# Nanobody mutations at a helix, strand and loop site on THEM4

A leucine near the end of a helix, with a strand and an acidic loop nearby, marks this site on the acyl-coenzyme A thioesterase THEM4 from a Dehalococcoidia bacterium. Every structure and binding outcome described here is computed, not measured.

Target sequence: MARRRLTRDDLAVETCCFVCDPANEDGLHIEFFLDEEAGRVLAEYTPTSAHEGAPGVIHGGVVGAILDDAMAWAVNVLSGSFGLTRRGEIEYSRIVRPGEPYTVTAWISEIGQHRAATVAELHDAEEHLCCATKAEFSLISHEEARLAFERRTAAGGE

Starting nanobody (VHH) sequence: EVQLVESGGGVVQPGRSLRLSCAASGFTFSDYVMHWVRQAPGKGLEWIGNILPTGYTHYNPSLKSLVTISRDDSTNTLYLQMNSLRAEDTAIYYCARSKGLVIEGQLHQLDSWGKGTLVTVSS

Structure prediction before any mutation:
């Protein structure tokens, strides 16, 4: 089974994503992979204490950002469209702790012409579910996304 | 009632082209991912590809250069165009649907199937 690393070349537009862009000095630098046969985006995450909310507990918002970005990757590389998060919900079932390894999996659960429903999950090293997210993305074409975002990006950085 | 009805099968000579159709009824066709799957004699199911509501397609890499999937949402019809047919393309061809993105390894997630149409490639 081949897993393919996802990089900037897989995006319709360049970003300075807090979660995954290696050039964002303040970011998490999460590496995402595509399992093409399963249609799933994968990542590994080992949080540090800098990511804490309550003492010894990783901030729920940080986990949320990682799961959202995983789902966005699934939409962007598997749907033929660019996705923007419209809404989401997260259920936290087990505490996420600094220094321990976690796995992220995300996929498209439903897709229509203008919207996609997605799921992402975070599991611990024993494969227990720690967090689950359902989200809905609005879809625009890659061409529309490039026109909308590359003009802003090109004006500022090209 | 969900119904998927394949047509266009038959006997065809090697090297020829054939277009299969799948007529859909009983659901909002434009909301679903549509798939083609085939089963050759004595073999397992082989996923051919899909087409999303967005019009985007995914194909089995081994078949990508030989097939084209399209849809006409105004007539609720799914199509499979096959070119340069070979004897190993002899199979029963099924259409199927899903709400989610289903690719080769997850055929059990296809929630409705047609009964299939037989294509025989024979000289």
């Amino acid at each position: 089974m081949a897993r393919r690393r996802l990089t900037r070349d897989d995006l319709a537009v360049e970003t300075c994503c807090f979660v995954c862009d290696p050039a964002n000095e303040d970011g998490l630098h999460i590496e995402f992979f595509l399992d093409e046969e399963a249609g799933r985006v994968l990542a590994e995450y080992t949080p540090t204490s800098a990511h804490e909310g309550a003492p010894g507990v990783i901030h729920g918002g940080v986990v949320g950002a990682i799961l959202d970005d995983a789902m966005a990757w699934a939409v962007n590389v598997l749907s033929g469209s660019f996705g923007l998060t419209r809404r989401g919900e997260i259920e936290y079932s087990r505490i996420v702790r600094p220094g321990e390894p976690y796995t992220v999996t995300a996929w498209i659960s439903e897709i229509g012409q203008h919207r996609a429903a997605t799921v992402a999950e975070l599991h611990d090293a024993e494969e227990h579910l720690c967090c689950a997210t359902k989200a809905e993305f609005s879809l625009i074409s890659h061409e529309e996304a490039r026109l909308a975002f590359e003009r802003r990006t090109a004006a500022g950085g090209e | 009632e969900v119904q998927l009805v394949e047509s266009g099968g038959g006997v065809v000579q090697p090297g020829r082209s054939l277009r299969l159709s799948c007529a859909a009824s009983g659901f909002t066709f434009s909301d679903y991912v549509m798939h083609w799957v085939r089963q050759a004699p004595g073999k397992g199911l082989e996923w051919i590809g899909n087409i999303l509501p967005t019009g985007y397609t995914h194909y089995n890499p081994s078949l990508k250069s030989l097939v084209t999937i399209s849809r006409d949402d105004s007539t609720n019809t799914l199509y499979l165009q096959m070119n340069s047919l070979r004897a190993e393309d002899t199979a029963i061809y099924y259409c199927a649907r899903s709400k989610g993105l289903v690719i080769e390894g997850q055929l059990h997630q296809l929630d409705s199937w047609g009964k299939g149409t037989l294509v025989t490639v024979s000289s």

Residues are numbered sequentially along each chain, not by an antibody scheme. Each design is built from and compared with the working design, the best so far. Initially this is the starting nanobody, which has no reliably predicted position on the target.

Design 1. Leu101Val and Gly105Ser, both in CDR3, raise computed binding greatly. The nanobody now takes a defined position. Val101 packs against target Ile108 and forms a backbone hydrogen bond with it, while Ser105 hydrogen-bonds to the backbone of target Glu37 and Ala38. Valine favors extended backbones and serine adds a hydroxyl, so either mutation could contribute. Both are carried forward.

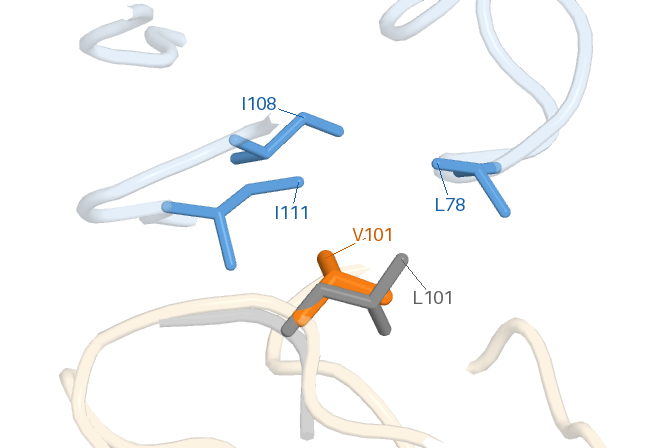
Leu101Val, with the old side chain in gray, the new one in orange and target Leu78, Ile108 and Ile111 in blue. Only one of the repeated predictions is pictured each time, with dashes for its possible hydrogen bonds; only those that persist from model to model count as bonds in the text.

Design 2. Glu104Asp in CDR3 is expected to reduce affinity. Glu104 pairs its backbone with that of target Glu37 despite their like charges. Asp104 only grazes Glu37, and binder Gln106 loses its contact with target Ala38. The shorter side chain keeps the negative charge but may support the loop's shape less well. Glu104 stays.

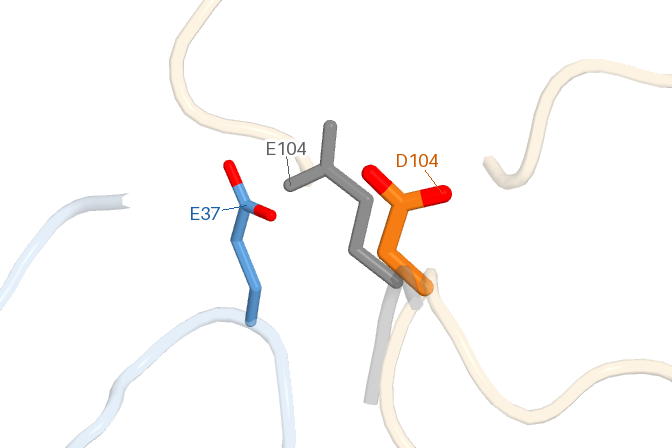
Glu104Asp beside target Glu37.

Design 3. With Leu52Asn in CDR2 and Ile103Val in CDR3, computed binding drops sharply, and no dependable pose remains. In the working design, Leu52 rests against target Ser79 and Ile111, and Ile103 against target Glu37 and Gly39. Making one side chain polar and shortening the other plausibly weakens this packing, though the effects cannot be separated. Neither is kept.

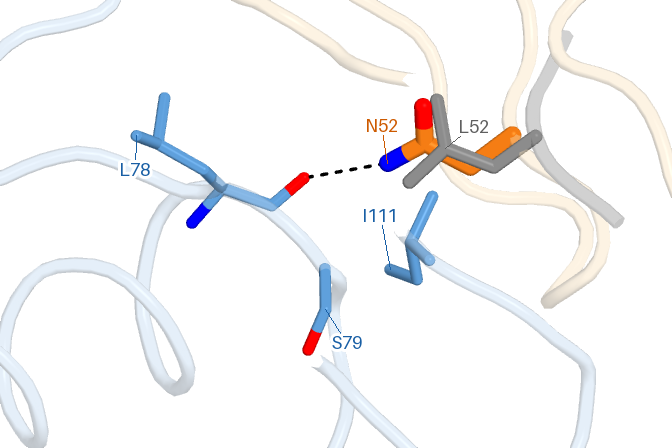
Leu52Asn with target Leu78, Ser79 and Ile111.

Design 4. Thr54Leu in CDR2 and Ser105Glu in CDR3 are expected to reduce affinity greatly, and the nanobody's placement becomes uncertain. Thr54 normally hydrogen-bonds to the backbone of target Ser79 and touches Gln113, and leucine lacks its hydroxyl. Glu105 would bring a negative charge to where serine bonds with target Glu37. Either could be responsible, and both are discarded.

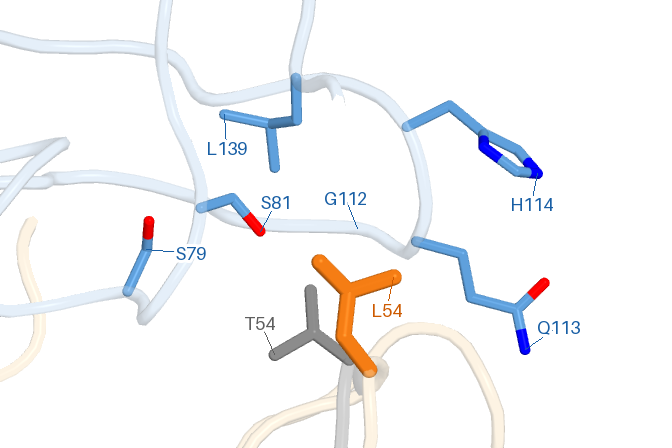
Thr54Leu laid onto the earlier design's pose, near target Ser79, Ser81 and Gln113.

Design 5. Computed binding goes down with Gly100Gln and Ser105Asn in CDR3. Gln100 loses glycine's backbone hydrogen bond to target Ser109, and neighboring Val101 loses its own to target Ile108, although it gains contact with Ile111. Asn105 still bonds to target Glu37, but without serine's backbone pairing or its bond to Ala38. Both attachment points of CDR3 appear loosened, and the working design is unchanged.

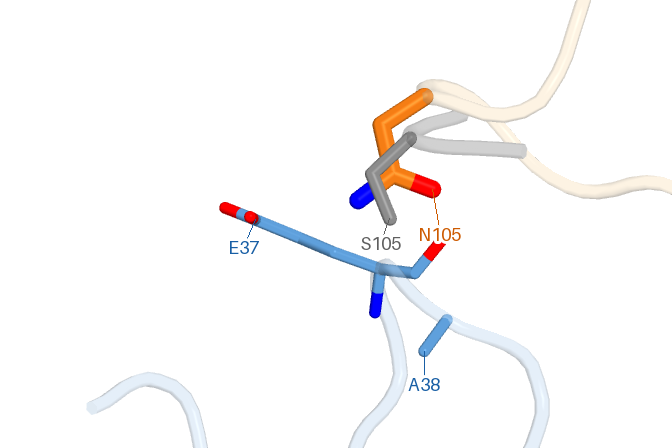
Ser105Asn with target Glu37 and Ala38.

Design 6. Gln109Val in CDR3 lowers computed binding. The binder's Gln109 only brushes target Arg40, and valine makes no persistent contact with the target. The contacts do not explain this result. Glutamine is retained.

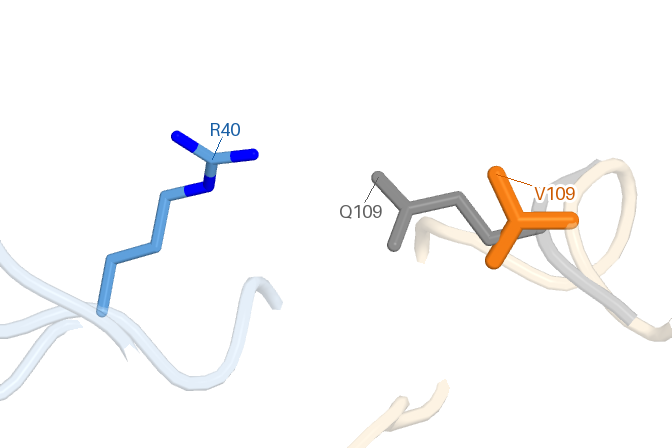
Gln109Val near target Arg40.

Design 7. Val101Phe is expected to reduce affinity. The ring reaches target Gly39 and Leu78 as well as Ile108, but the backbone bond to Ile108 disappears, as does the one between binder Gly100 and target Ser109. Binder Lys99 also loses contact with target Glu110. The added bulk probably lifts CDR3 off the target strand, so valine stays.

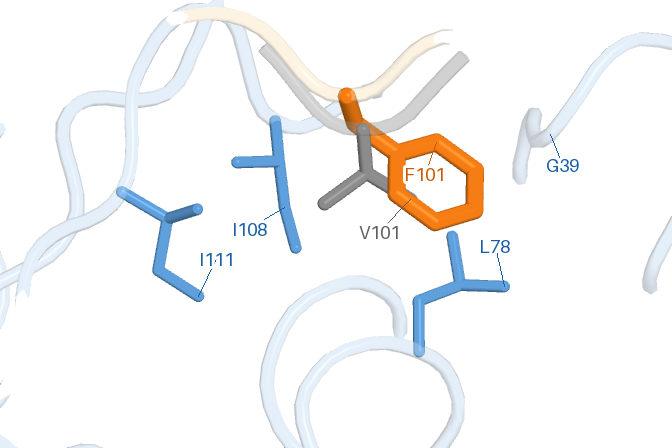
Val101Phe among target Gly39, Leu78, Ile108 and Ile111.

Design 8. Ile103Leu in CDR3 is expected to enhance affinity. Isoleucine lies against target Glu37 and Gly39, whereas leucine lies against Ala38 and Gly39. The two side chains are equal in size, so the gain probably comes from shape, with leucine's more distant branch fitting better over these small residues. Leu103 joins the working design.

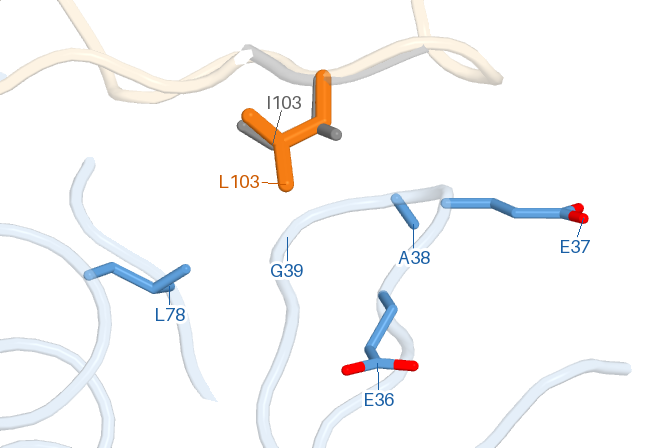
Ile103Leu with target Glu36 to Gly39 and Leu78.

Design 9. Leu103Val and Gln106Asn, both in CDR3, send computed binding down steeply. Val103 touches target Glu37 and Ala38 but no longer reaches Gly39. Asn106 trades glutamine's packing against target Ala38 for a hydrogen bond to its backbone. The shorter side chains may cover the target loop too poorly, although neither is tested alone. Both are dropped.

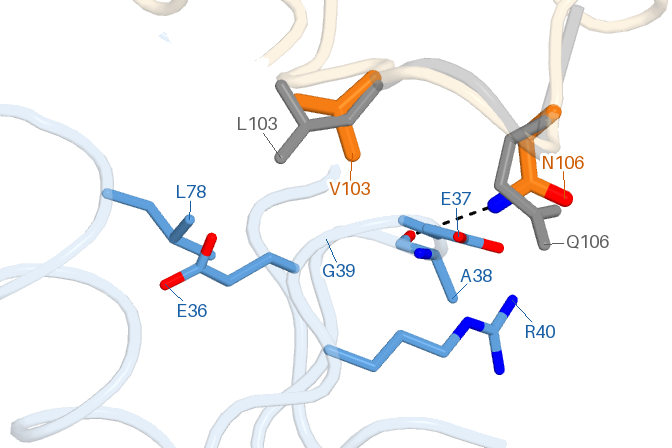
Leu103Val and Gln106Asn with target Glu36 to Arg40 and Leu78.

Design 10. Val101Leu and Ser105Gly, which restore two starting residues, are expected to reduce affinity greatly. Leu101 contacts target Leu78 and Ile108 without valine's backbone bond, and Gly105 makes none of serine's hydrogen bonds. Binder Gly100 and Glu104 also lose their backbone bonds, to target Ser109 and Glu37 respectively. As a pair, Val101 and Ser105 seem to hold their neighbors in register, and they remain.

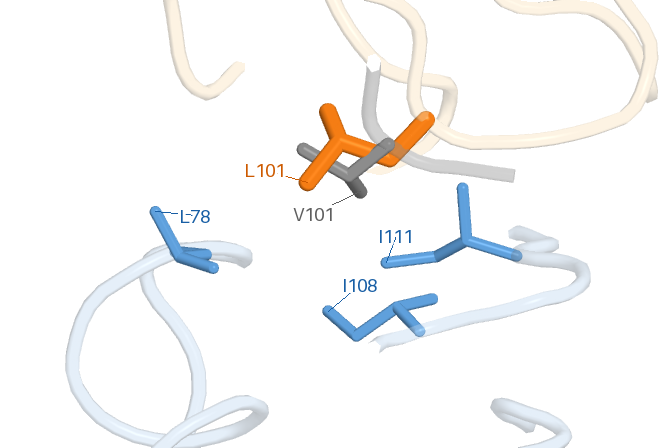
Val101Leu with target Leu78, Ile108 and Ile111.

Design 11. With Tyr56Leu in CDR2, computed binding goes down. Tyrosine spans target Leu78, Ser79 and Gly80 at the helix end, while leucine reaches only the last two. Binder Thr54 also loses contact with target Gln113. Leucine apparently gives up surface and adds nothing in return, so it is not adopted.

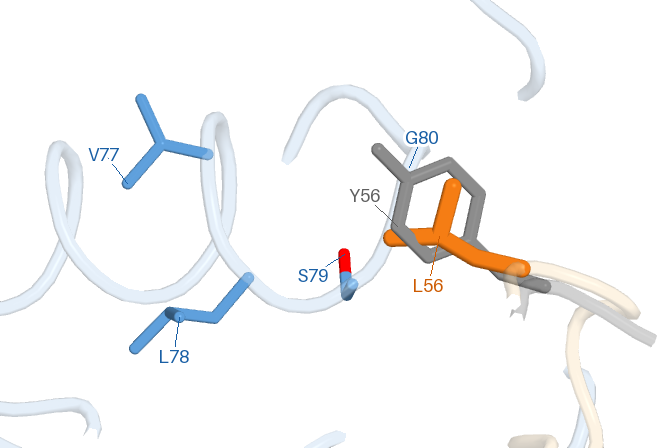
Tyr56Leu beside target Val77, Leu78, Ser79 and Gly80.

Design 12. With Tyr56Arg, computed binding goes up. Arginine also gives up target Leu78 and keeps Ser79 and Gly80, but it adds a hydrogen bond to the backbone of Val77. Binder Val101 meanwhile gains contact with target Leu78. The C-terminal end of a helix presents free carbonyl oxygens, which likely suit a long, positively charged donor. Arg56 is carried forward.

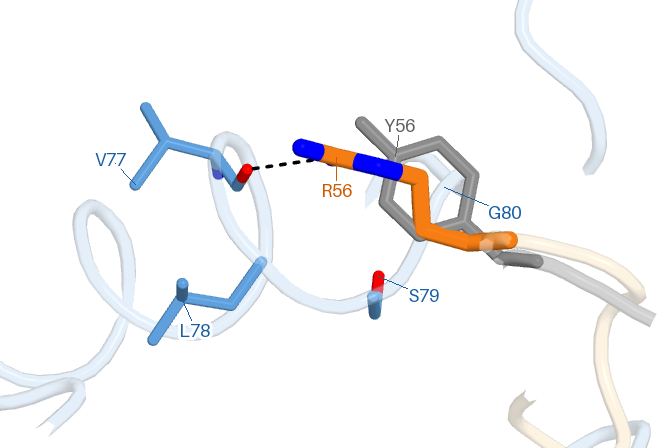
Tyr56Arg beside target Val77, Leu78, Ser79 and Gly80.

Design 13. Arg56Tyr and Gly100Tyr together cause a large fall in computed binding. Tyr56 regains target Leu78 but forfeits the bond to Val77. Tyr100 leans on target Trp107 and Ser109 in place of glycine's backbone bond. Binder Lys99 gains a salt bridge to target Glu110 but loses its backbone bond to Ile111. The fall exceeds the gain in design 12, which suggests that Tyr100 carries a cost of its own. Neither mutation is kept.

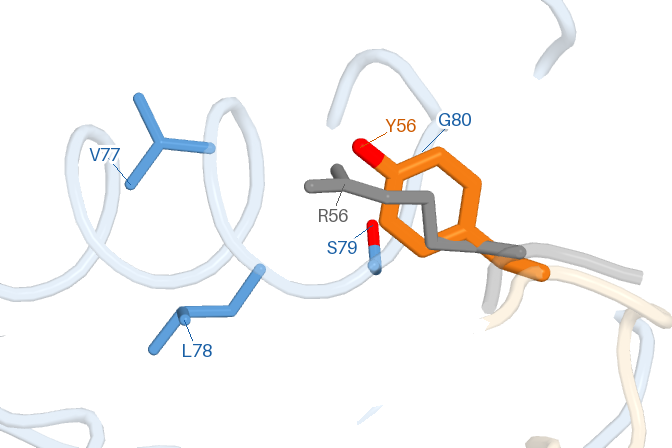
Arg56Tyr with target Val77 to Gly80.

Design 14. His58Asn in CDR2 and Glu104Pro in CDR3 are expected to reduce affinity greatly, and no trustworthy pose emerges. His58 ordinarily packs against target Leu78 and bonds to its backbone, which asparagine may be too short to do. Proline lacks an amide hydrogen and could disrupt backbone pairing with target Glu37. Their separate effects are unknown, and both are set aside.

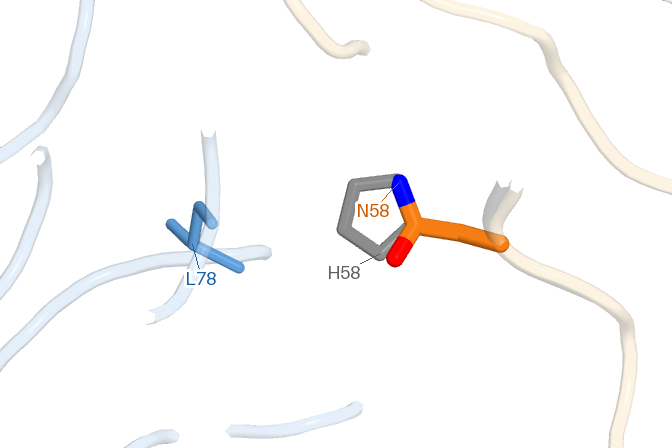
His58Asn laid onto the earlier design's pose, beside target Leu78.

Design 15. Computed binding goes down sharply with Arg56Ser and Ser105Asn, and the nanobody cannot be placed reliably. Ser56 is probably too short to reach target Val77 as arginine does, while Asn105 makes fewer bonds than serine to the target loop in design 5. Two parts of the interface may therefore weaken at once. The working design stands.

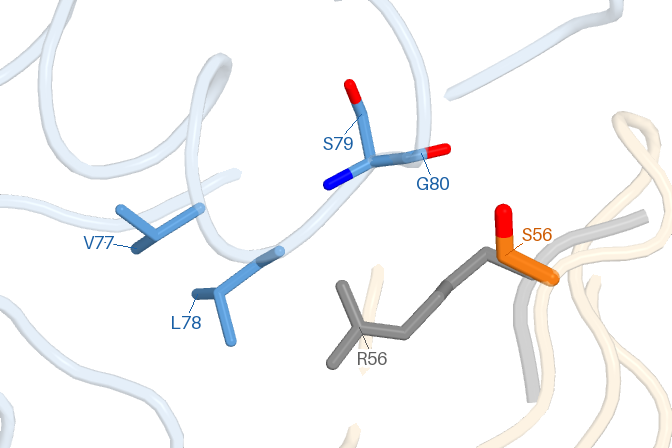
Arg56Ser laid onto the earlier design's pose, with target Val77 to Gly80.

Design 16. Val101Met is expected to reduce affinity greatly. Valine by now packs against target Leu78, Ile108 and Ile111. Methionine keeps the first two contacts and the backbone bond but loses Ile111. The hydrogen bond to target Ala38 also passes from binder Ser105 to Gln106. These modest shifts only partly explain so large a fall, though a flexible side chain may brace CDR3 less well. Valine is retained.

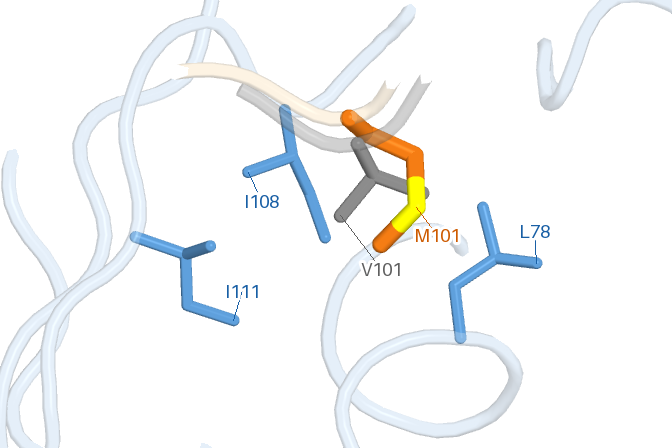
Val101Met with target Leu78, Ile108 and Ile111.

Design 12 ranks highest overall. It carries Tyr56Arg, Leu101Val, Ile103Leu and Gly105Ser, its interface is confidently predicted, and its computed binding is far above that of the start.

Final sequence: EVQLVESGGGVVQPGRSLRLSCAASGFTFSDYVMHWVRQAPGKGLEWIGNILPTGRTHYNPSLKSLVTISRDDSTNTLYLQMNSLRAEDTAIYYCARSKGVVLESQLHQLDSWGKGTLVTVSS

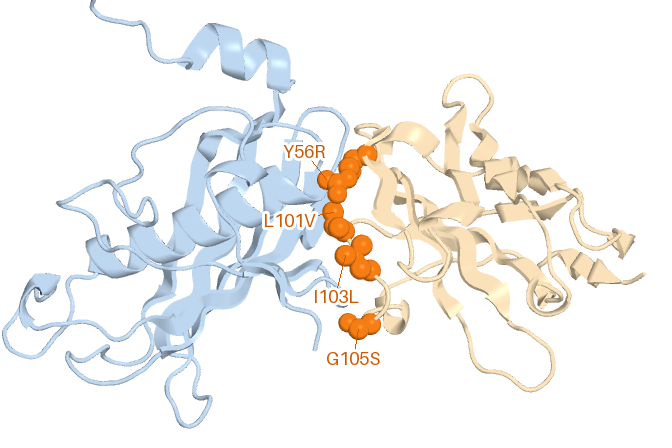
The whole final complex, with the target in pale blue, the binder in pale orange and side chains that differ from the start as orange spheres.

The predictions favor a binder whose CDR3 pairs backbone to backbone with the target. Binder Lys99, Gly100 and Val101 bond to target Ile111, Ser109 and Ile108 respectively, with glycine preferred at 100 and compact, branched valine at 101. Against the target's Glu37 to Gly39 loop, the favored binder residues are leucine at 103, glutamate at 104, a small hydroxyl side chain at 105 and glutamine at 106.

At the target's helix end, the predictions favor CDR2 side chains that donate hydrogen bonds to the backbone: Thr54 to target Ser79, Arg56 to Val77 and His58 to Leu78. Binder Leu52 and Pro53 add nonpolar packing against target Ile111. Among these interface positions, only 56, 101, 103 and 104 are tested by single mutations, so the other preferences are less certain. The predictions disfavor extra bulk at binder positions 100, 101 and 105, shorter side chains at 103 and 104, and new side-chain contacts gained at the expense of backbone pairing.